Substitutions in a minibinder against a papain-family peptidase domain

The target is a Peptidase C1A papain C-terminal domain-containing protein from Chordata.

Target sequence: MEQAFAYIKDNGGIDTEECYPYRAEVLQRAVGTIGPISVSIDASLASFRHYSHGVYDDPKCSPIKENHGVLAVGYGSSNGSDYWLVKNSWGTEWGMEGYIMMSRNKHNHCGIATAAVYPVV

Starting binder, 90 residues: RLKFILLINGEKVLEIYELEDGSLEFKLINPEAYEITDKEVSEDGNTYSVDVRFIDEETGETITIYLELKKENGRWLVIMLSEREPLSLQ

Computed backbone of the complex, before any changes:
């Protein structure tokens, strides 16, 4: 848990880790080392509300409008598509038993990497 | 005691400390780029909210992020993290 924050803190002078635009990489590192991370997404689209399976990728989803707080709990790849595994709060009937795979590494899809709150232990 | 860190666009913006009396203190890391525009505490001290405002450099839009923390069973939890509507009109 401490490694991600200690690495970021101790390596603030390391050039390879200071370069924009890897806000998604910072979030990925945090999810992999800390566990669930609170993030905010654009959940306003009908395609999101009616999501059922697969990697969610709607080009209308805003990278800057964030209207719904969720948990980023994992990440991976499916058929060449990178995704975040996200736990939604709309019950187990929605999505994949309450979860959604959201496109990862694709222009900050739905703004998932914009705002994050990390617990420190 | 540092309890939470808020990152915006990969940048550390806010450090959230629990003090010895159990209250929370919010430390803004980069006040040239980010501003705390509102901060509220419930009467029982168990709910804190804070607004952090910044300008999105790609769009030029003013964005306000709302964070709400609630103490439940002795632990602080994030219960809301979302954008607020801009205050461009009355």
């Amino acid at each position: 848990m401490e490694q991600a924050f200690a690495y970021i803190k101790d390596n603030g002078g390391i050039d390879t880790e200071e370069c924009y635009p890897y806000r998604a990489e910072v979030l990925q590192r945090a999810v992999g080392t800390i566990g669930p991370i609170s993030v905010s997404i654009d959940a306003s689209l009908a395609s999101f509300r009616h999501y059922s399976h697969g990697v969610y990728d709607d080009p209308k989803c805003s990278p800057i409008k964030e209207n719904h707080g969720v948990l980023a709990v994992g990440y991976g790849s499916s058929n060449g598509s990178d995704y975040w595994l996200v736990k939604n709060s709309w019950g187990t009937e929605w999505g994949m038993e309450g979860y959604i795979m959201m496109s990862r590494n694709k222009h900050n899809h739905c703004g998932i990497a914009t705002a994050a709150v990390y617990p420190v232990v | 005691r540092l309890k939470f860190i808020l990152l915006i666009n990969g940048e550390k913006v806010l450090e959230i400390y629990e003090l010895e009396d159990g209250s929370l203190e919010f430390k803004l890391i980069n006040p040239e780029a980010y501003e705390i525009t509102d901060k509220e505490v419930s009467e029982d001290g168990n709910t804190y909210s804070v607004d952090v405002r910044f300008i999105d450099e790609e769009t030029g839009e003013t964005i306000t992020i709302y964070l709400e923390l609630k103490k439940e069973n002795g632990r602080w939890l994030v219960i809301m993290l979302s954008e607020r509507e801009p205050l461009s009109l009355q």

Nothing here was tested in an assay; all structures and effects on binding are model predictions.

1. Problem: How would L7W and I8T, in the binder's first strand, change the predicted interaction with the target? Solution: They would weaken it greatly, leaving no reliable pose. In the baseline, the best design so far and here the starting binder, L7 pairs its backbone with target A116 and rests against target Y118, while I8 grazes target T114. Tryptophan may be too bulky here, but neither substitution is tested alone.

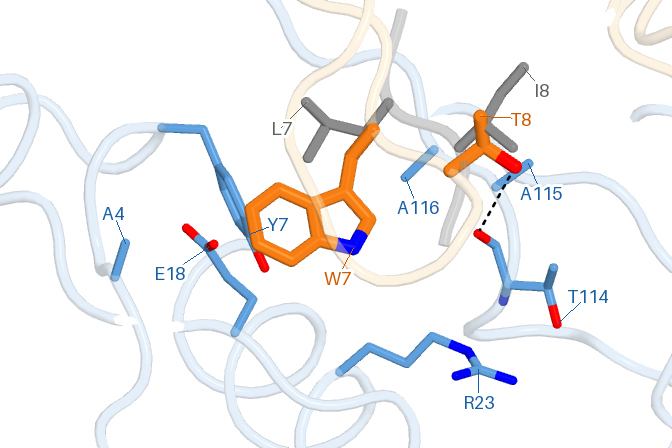
L7W and I8T near target T114, A115 and A116, with old side chains gray, new ones orange and target residues blue. Dashes in these pictures mark polar contacts in a single prediction; only those that persist from model to model count as bonds in the text.

2. Problem: True or false: compared with the baseline, I8L changes predicted binding very little. Solution: True. Leucine trades a faint touch on target T114 for packing against target A115, and binder I65 meets target E66. This strand position appears to accept either hydrophobic isomer. The baseline keeps I8.

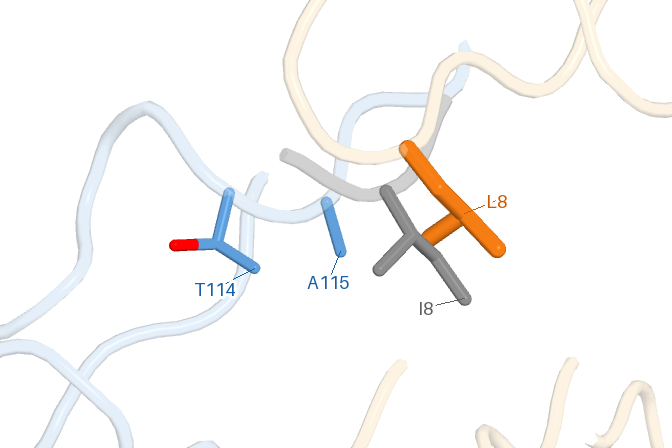
I8L beside target T114 and A115.

3. Problem: Is F4Y, in the first strand, expected to weaken or strengthen the binder's grip? Solution: Neither; the predicted grip is essentially unchanged. Both rings lie against target V117 and P119, and the added hydroxyl finds no hydrogen-bond partner on the target. The baseline keeps F4.

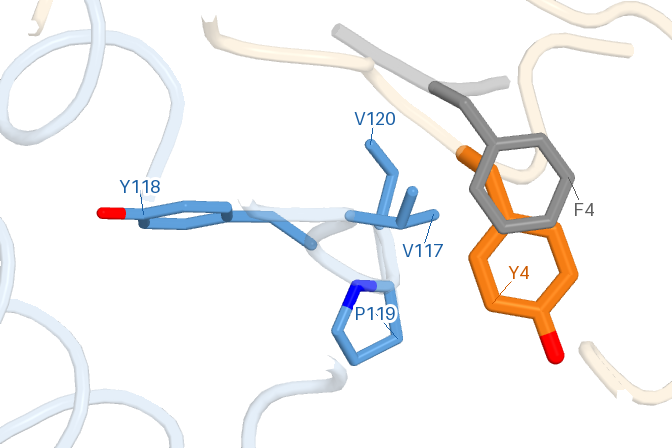
F4Y with target V117 through V120.

4. Problem: How would I8N, L81S and S82V change the modelled interaction? Solution: They would weaken it severely, and no dependable complex emerges. In the baseline's seventh strand, L81 nestles among target V39, S40 and A115 through V117, and S82 lies against target N67. Putting polar side chains at 8 and 81 may undermine hydrophobic packing, though the cause cannot be assigned to any single substitution.

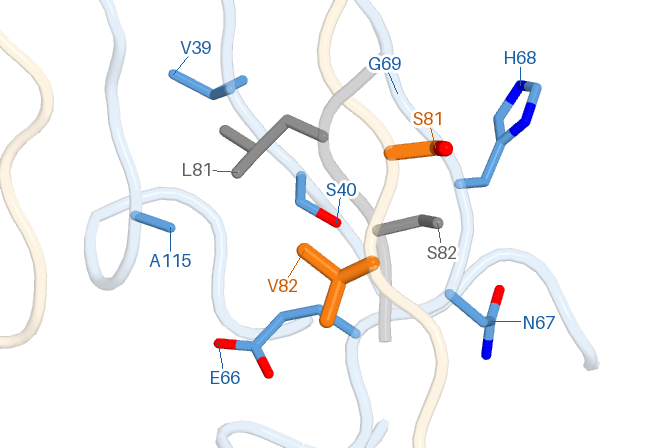
L81S and S82V near target V39, S40, N67 and A115.

5. Problem: True or false: the loop substitution E58Q has little effect on predicted binding. Solution: True. Glutamate's hydrogen bond to target Y20 disappears and glutamine only brushes target I64, while binder L7 and I65 gain contacts with target I8 and E66, respectively. Neither the charge nor that bond seems essential in this design. The baseline keeps E58.

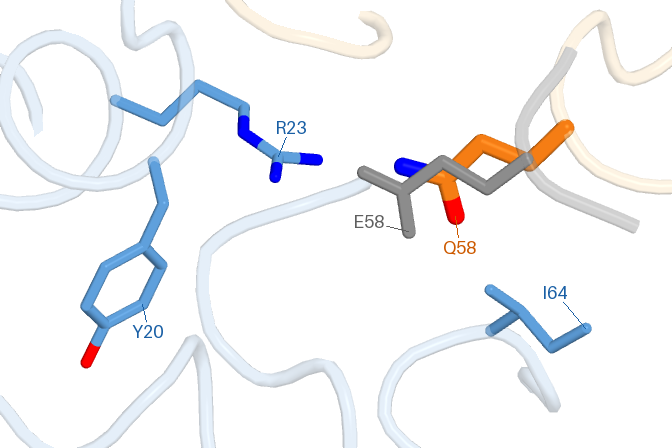
E58Q with target Y20, R23 and I64.

6. Problem: Could you say whether L81A loosens or tightens the predicted grip? Solution: Neither, to any real extent. Alanine gives up leucine's packing and its backbone hydrogen bond to target S40, and just reaches target G69. The binder shifts, losing some contacts with target S38, E66 and V117, but its M80 now packs against target V39 and S40 and forms a backbone hydrogen bond to target S38. That neighbor may compensate. The baseline keeps L81.

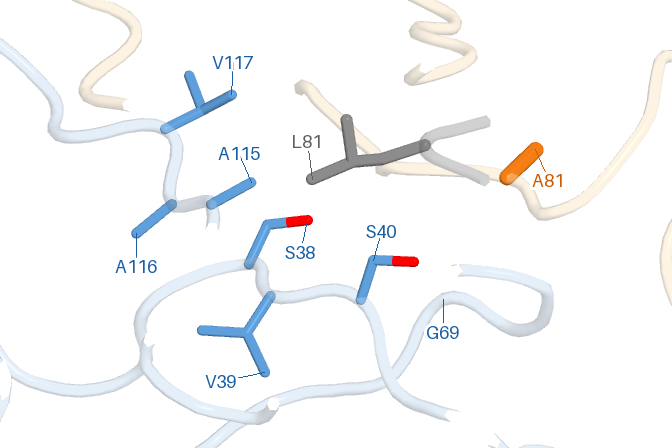
L81A among target S38, V39, S40, G69 and A115 through V117.

7. Problem: How would L2V, I8Y and L67T alter the computed interaction? Solution: They would weaken it. Binder V2 still meets target V120 and Y8 rests more fully on target T114, but T67, in the sixth strand, keeps little of leucine's contact with target V117. Thinner hydrophobic cover there is a plausible cause, although it is not isolated.

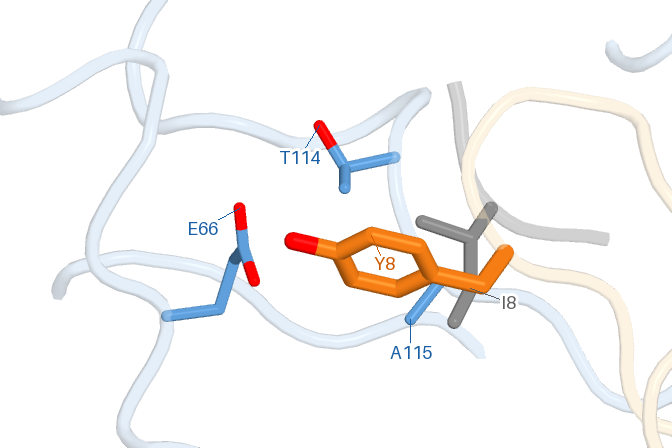
I8Y near target E66, T114 and A115.

8. Problem: True or false: E83D, in the seventh strand, leaves predicted binding much as it is. Solution: False; predicted binding improves greatly. Aspartate loses the packing against target K65 but keeps the backbone pairing with target E66 and adds a hydrogen bond to that residue's backbone. The shorter side chain probably places its carboxylate better. Binder I65 also meets target E66, and binder L87 engages target A43 and N67. E83D enters the baseline.

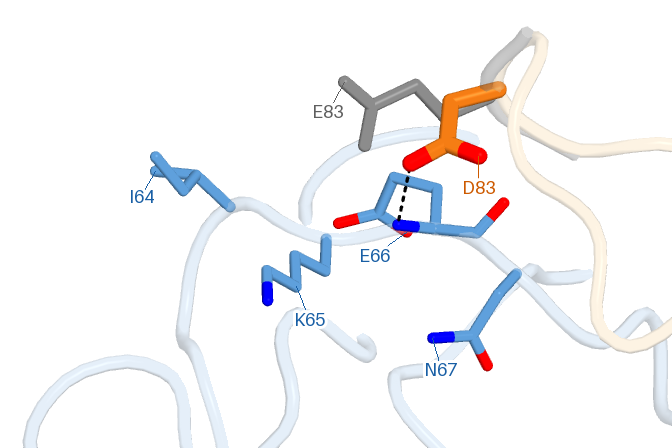
E83D alongside target I64 through N67.

9. Problem: Would L87N, in the binder's tail, be expected to weaken or strengthen its hold? Solution: It is expected to weaken it. Leucine lies against target A43, S44 and N67 and pairs with the N67 backbone, whereas asparagine only skims target K65. Binder T59 and I65 lose contacts too. A hydrophobic side chain seems to help hold the tail down in this baseline, which keeps L87.

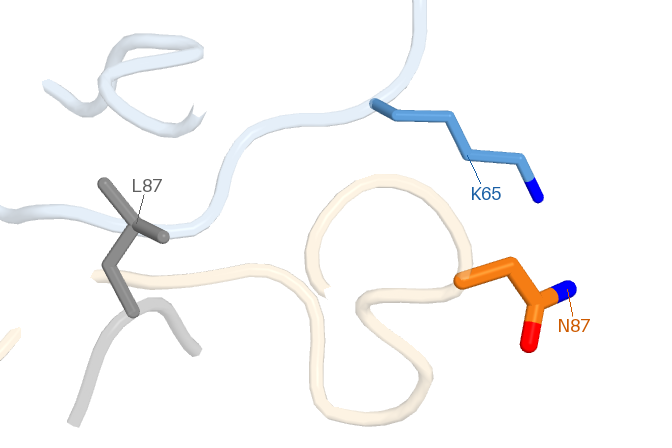
L87N near target K65, with the old binder laid onto the new pose.

10. Problem: How would K3I, I5V and L7F, all in the first strand, change the predicted interaction? Solution: They would weaken it. The backbone pairing with target V120, Y118 and A116 survives. Binder V5 no longer packs against target V120, while F7 keeps target Y118 and reaches target V26. The contacts do not reveal which substitution is costly.

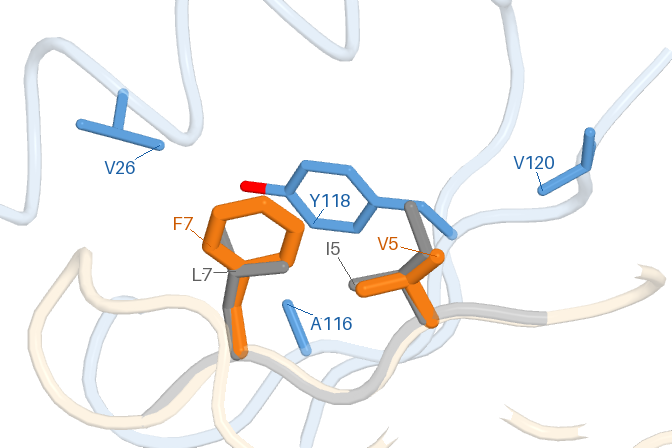
L7F and I5V with target V26, A116, Y118 and V120.

11. Problem: True or false: E57I with D83N makes little difference to modelled binding. Solution: False; modelled binding improves. Loop residue E57 has no lasting target contact, but isoleucine packs against target C19 and Y20 and makes a backbone hydrogen bond to Y20. Binder D56 and N9 also engage that tyrosine. Binder N83 stays paired with target E66, and its other hydrogen bond moves to the backbone of target I64, consistent with an amide's ability to donate. These gains apparently outweigh contacts lost by binder I65 and L87. Both substitutions join the baseline and share the credit.

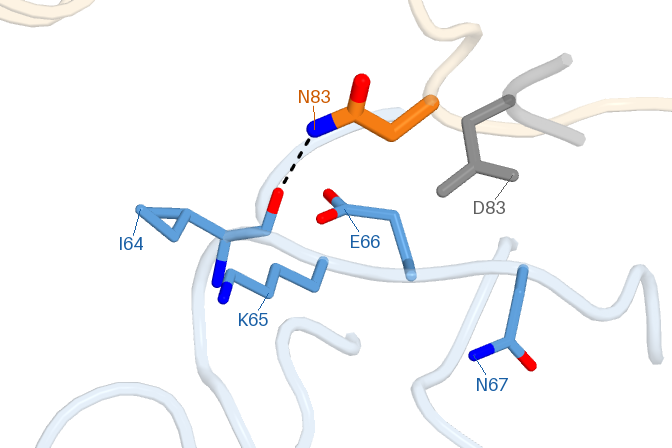
D83N alongside target I64 through N67.

12. Problem: Do the loop substitutions N9K and T59I weaken or strengthen the predicted grip? Solution: They weaken it sharply. Binder N9 packs against target Y20, R23 and T114 and hydrogen-bonds to R23; lysine retains only the backbone bond to T114. Binder I59 sits more firmly on target I64, but binder D56 and I57 lose their hydrogen bonds to target Y20. A long, positive side chain beside an arginine may upset this cluster.

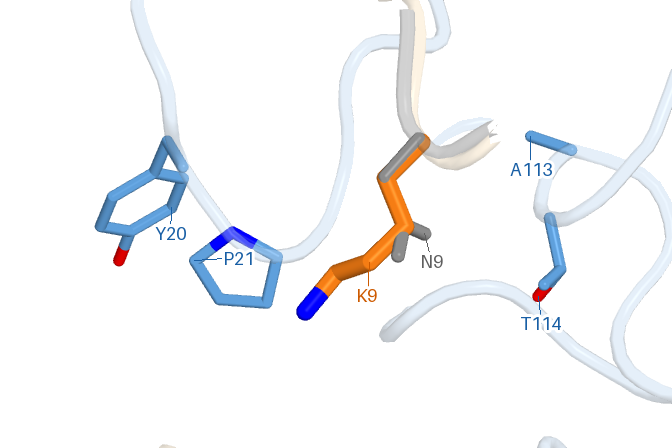
N9K near target Y20, P21, A113 and T114, with the old binder laid onto the new pose.

13. Problem: How would E61R and I65L, in the sixth strand, affect the computed interaction? Solution: They would weaken it greatly. Arginine loses glutamate's faint contact with target I64, and leucine meets target A115 as isoleucine does. These small local changes hardly explain the drop. Farther away, binder N9 loses packing against target R23 and T114, and binder D56 loses its bond to target Y20.

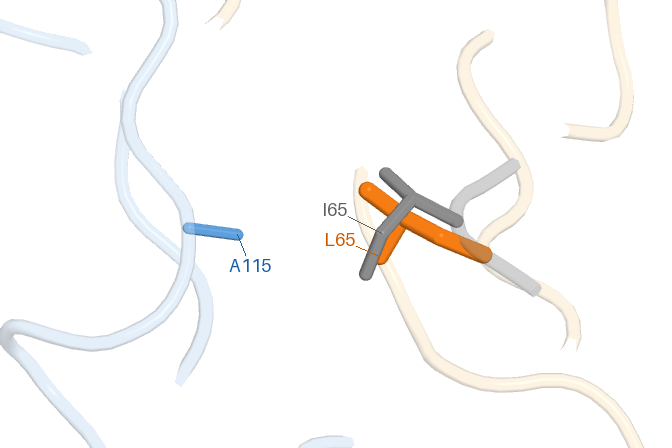
I65L beside target A115.

14. Problem: True or false: L2T, F4E and I5V together change predicted binding very little. Solution: False; predicted binding deteriorates badly, with no trustworthy pose. In the baseline these residues cover target V117 through V120. Glutamate at binder position 4 is the likeliest cause, since it would put a charge against the nonpolar target V117 and P119, but it is not tested alone.

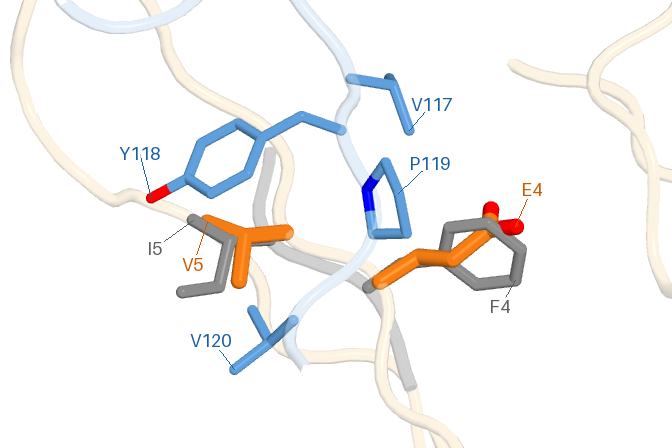
I5V and F4E with target V117 through V120.

15. Problem: Could you tell whether E58F with V78Q loosens or tightens the modelled grip? Solution: The pair loosens it. Binder F58 spreads from target C19 onto T16, Y20 and R23, and Q78, in the seventh strand, adds a hydrogen bond to target S38 while still meeting target V117. However, binder N9 and D56 both lose contacts with target Y20. The new ring may displace more useful interactions than it supplies.

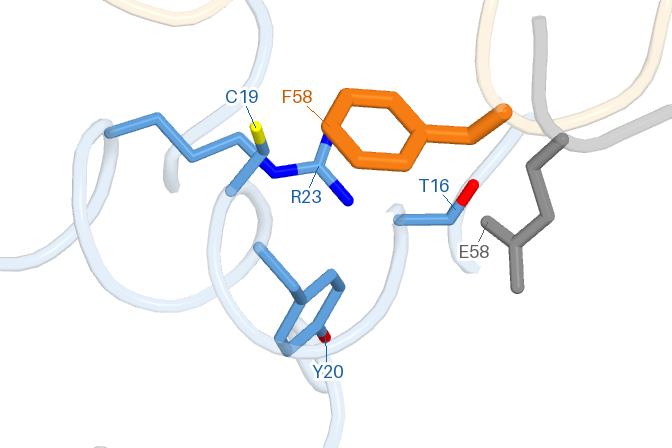
E58F with target T16, C19, Y20 and R23.

16. Problem: How would D56Y, in the fifth strand, change the predicted interaction? Solution: It would weaken it greatly. Aspartate packs against and hydrogen-bonds to target Y20; tyrosine instead bonds to target R23 and leans on target I64. Binder N9 loses packing against target Y20 and T114, and binder I57 leaves target C19. The small carboxylate seems to organize a cluster that the large ring disrupts. The baseline keeps D56.

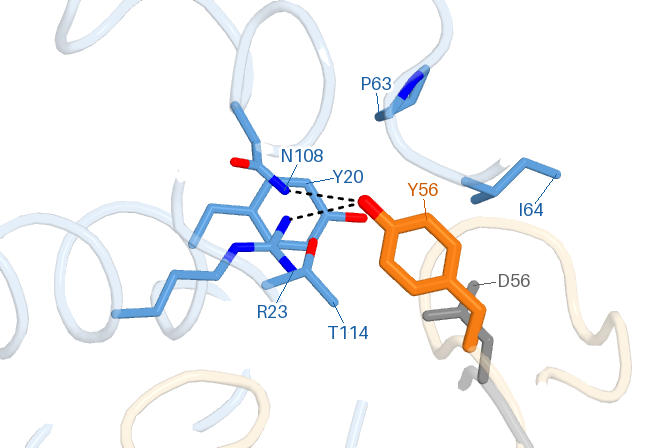
D56Y among target Y20, R23, I64 and T114.

17. Problem: True or false: L2P, F4L and I5V leave predicted binding nearly unchanged. Solution: False; predicted binding improves. Binder L4 covers target V117 and P119 as phenylalanine does, and V5 stays paired with target Y118, but both P2 and V5 draw back from target V120. The contacts do not explain the gain, and I5V also appears in two variants that fare worse. All three substitutions enter the baseline.

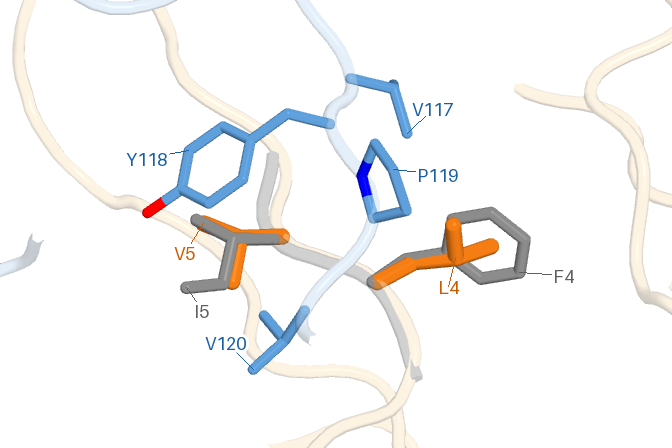
I5V and F4L with target V117 through V120.

18. Problem: Are G10N and L81I expected to weaken or strengthen the binder's hold? Solution: They are expected to weaken it markedly. Loop residue N10 presses on target V26, which glycine only grazes, and I81 keeps most of leucine's contacts but loses target V117. The binder shifts, and its N9 stops packing against target Y20 and R23. Either the loss of glycine's backbone freedom or isoleucine's branching near the backbone could be responsible.

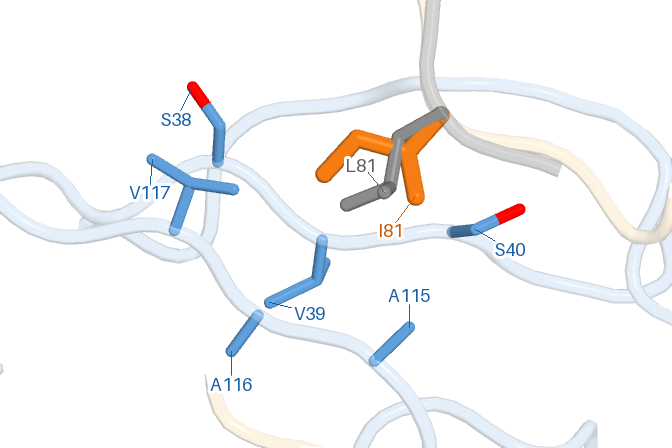
L81I among target S38 through S40 and A115 through V117.

19. Problem: How would L7D, N9D and F54L change the modelled interaction? Solution: They would weaken it drastically, leaving no credible pose. Aspartate replaces the leucine lying against target A116 and Y118, and a second aspartate replaces the amide bonded to target R23. Binder F54, in the fifth strand, has only marginal contact with target Y20. Burying charge at position 7 is a likely penalty, though the three effects cannot be separated.

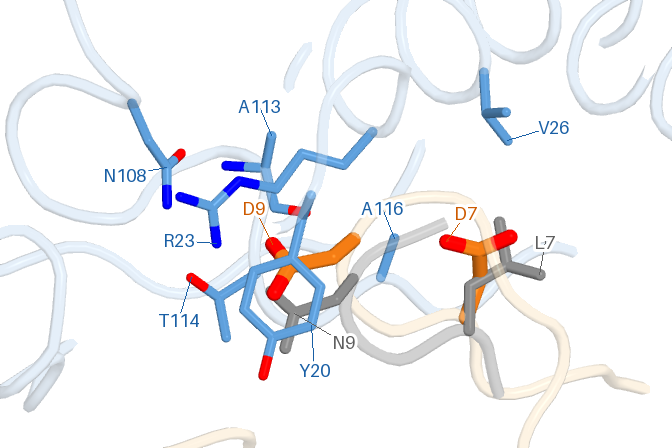
N9D and L7D near target Y20, R23, T114 and A116, with the variant laid onto the earlier design's pose.

The best design is variant 17, which carries L2P, F4L, I5V, E57I and E83N relative to the start. It has a confidently modelled interface and is predicted to bind far better than the starting binder.

Final sequence: RPKLVLLINGEKVLEIYELEDGSLEFKLINPEAYEITDKEVSEDGNTYSVDVRFIDIETGETITIYLELKKENGRWLVIMLSNREPLSLQ

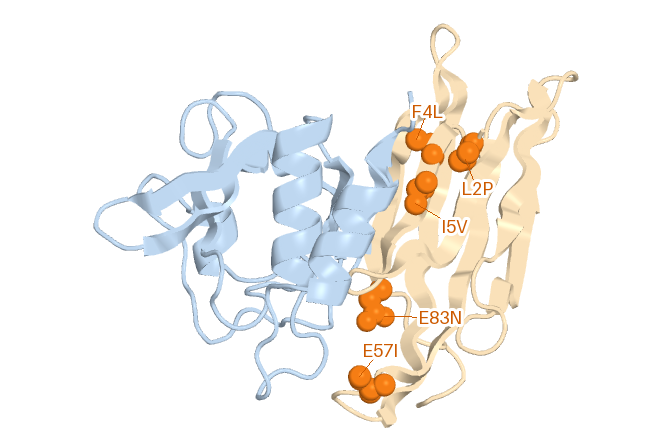
The whole final complex, with the target pale blue, the binder pale orange and side chains that differ from the start shown as orange spheres.

The predictions favor a binder whose residues 3, 5, 7 and 9 pair their backbones with target V120, Y118, A116 and T114. Around this pairing they favor hydrophobic side chains: leucine or an aromatic ring at binder position 4, leucine at 7, and L6, I65, L67, V78 and L81 over target A115, V117 and their neighbors. Alanine is tolerated at binder position 81, with a shifted pose.

At target C19, Y20 and R23, the predictions favor compact polar residues at binder positions 9 and 56 beside a hydrophobic one at 57. Binder E58 forms a salt bridge with target R23 in the final model, although glutamine serves equally well in the starting design. At binder position 83, they favor a short aspartate or asparagine that can hydrogen-bond to the target backbone at E66 or I64.

The clearest thing to avoid is a bulky ring at binder position 56. Variants with several substitutions also argue, less directly, against charge at binder positions 4, 7 and 9, large rings at 7 and 58, and replacing G10. New contacts are unlikely to pay off when they come at the expense of the cluster around target Y20.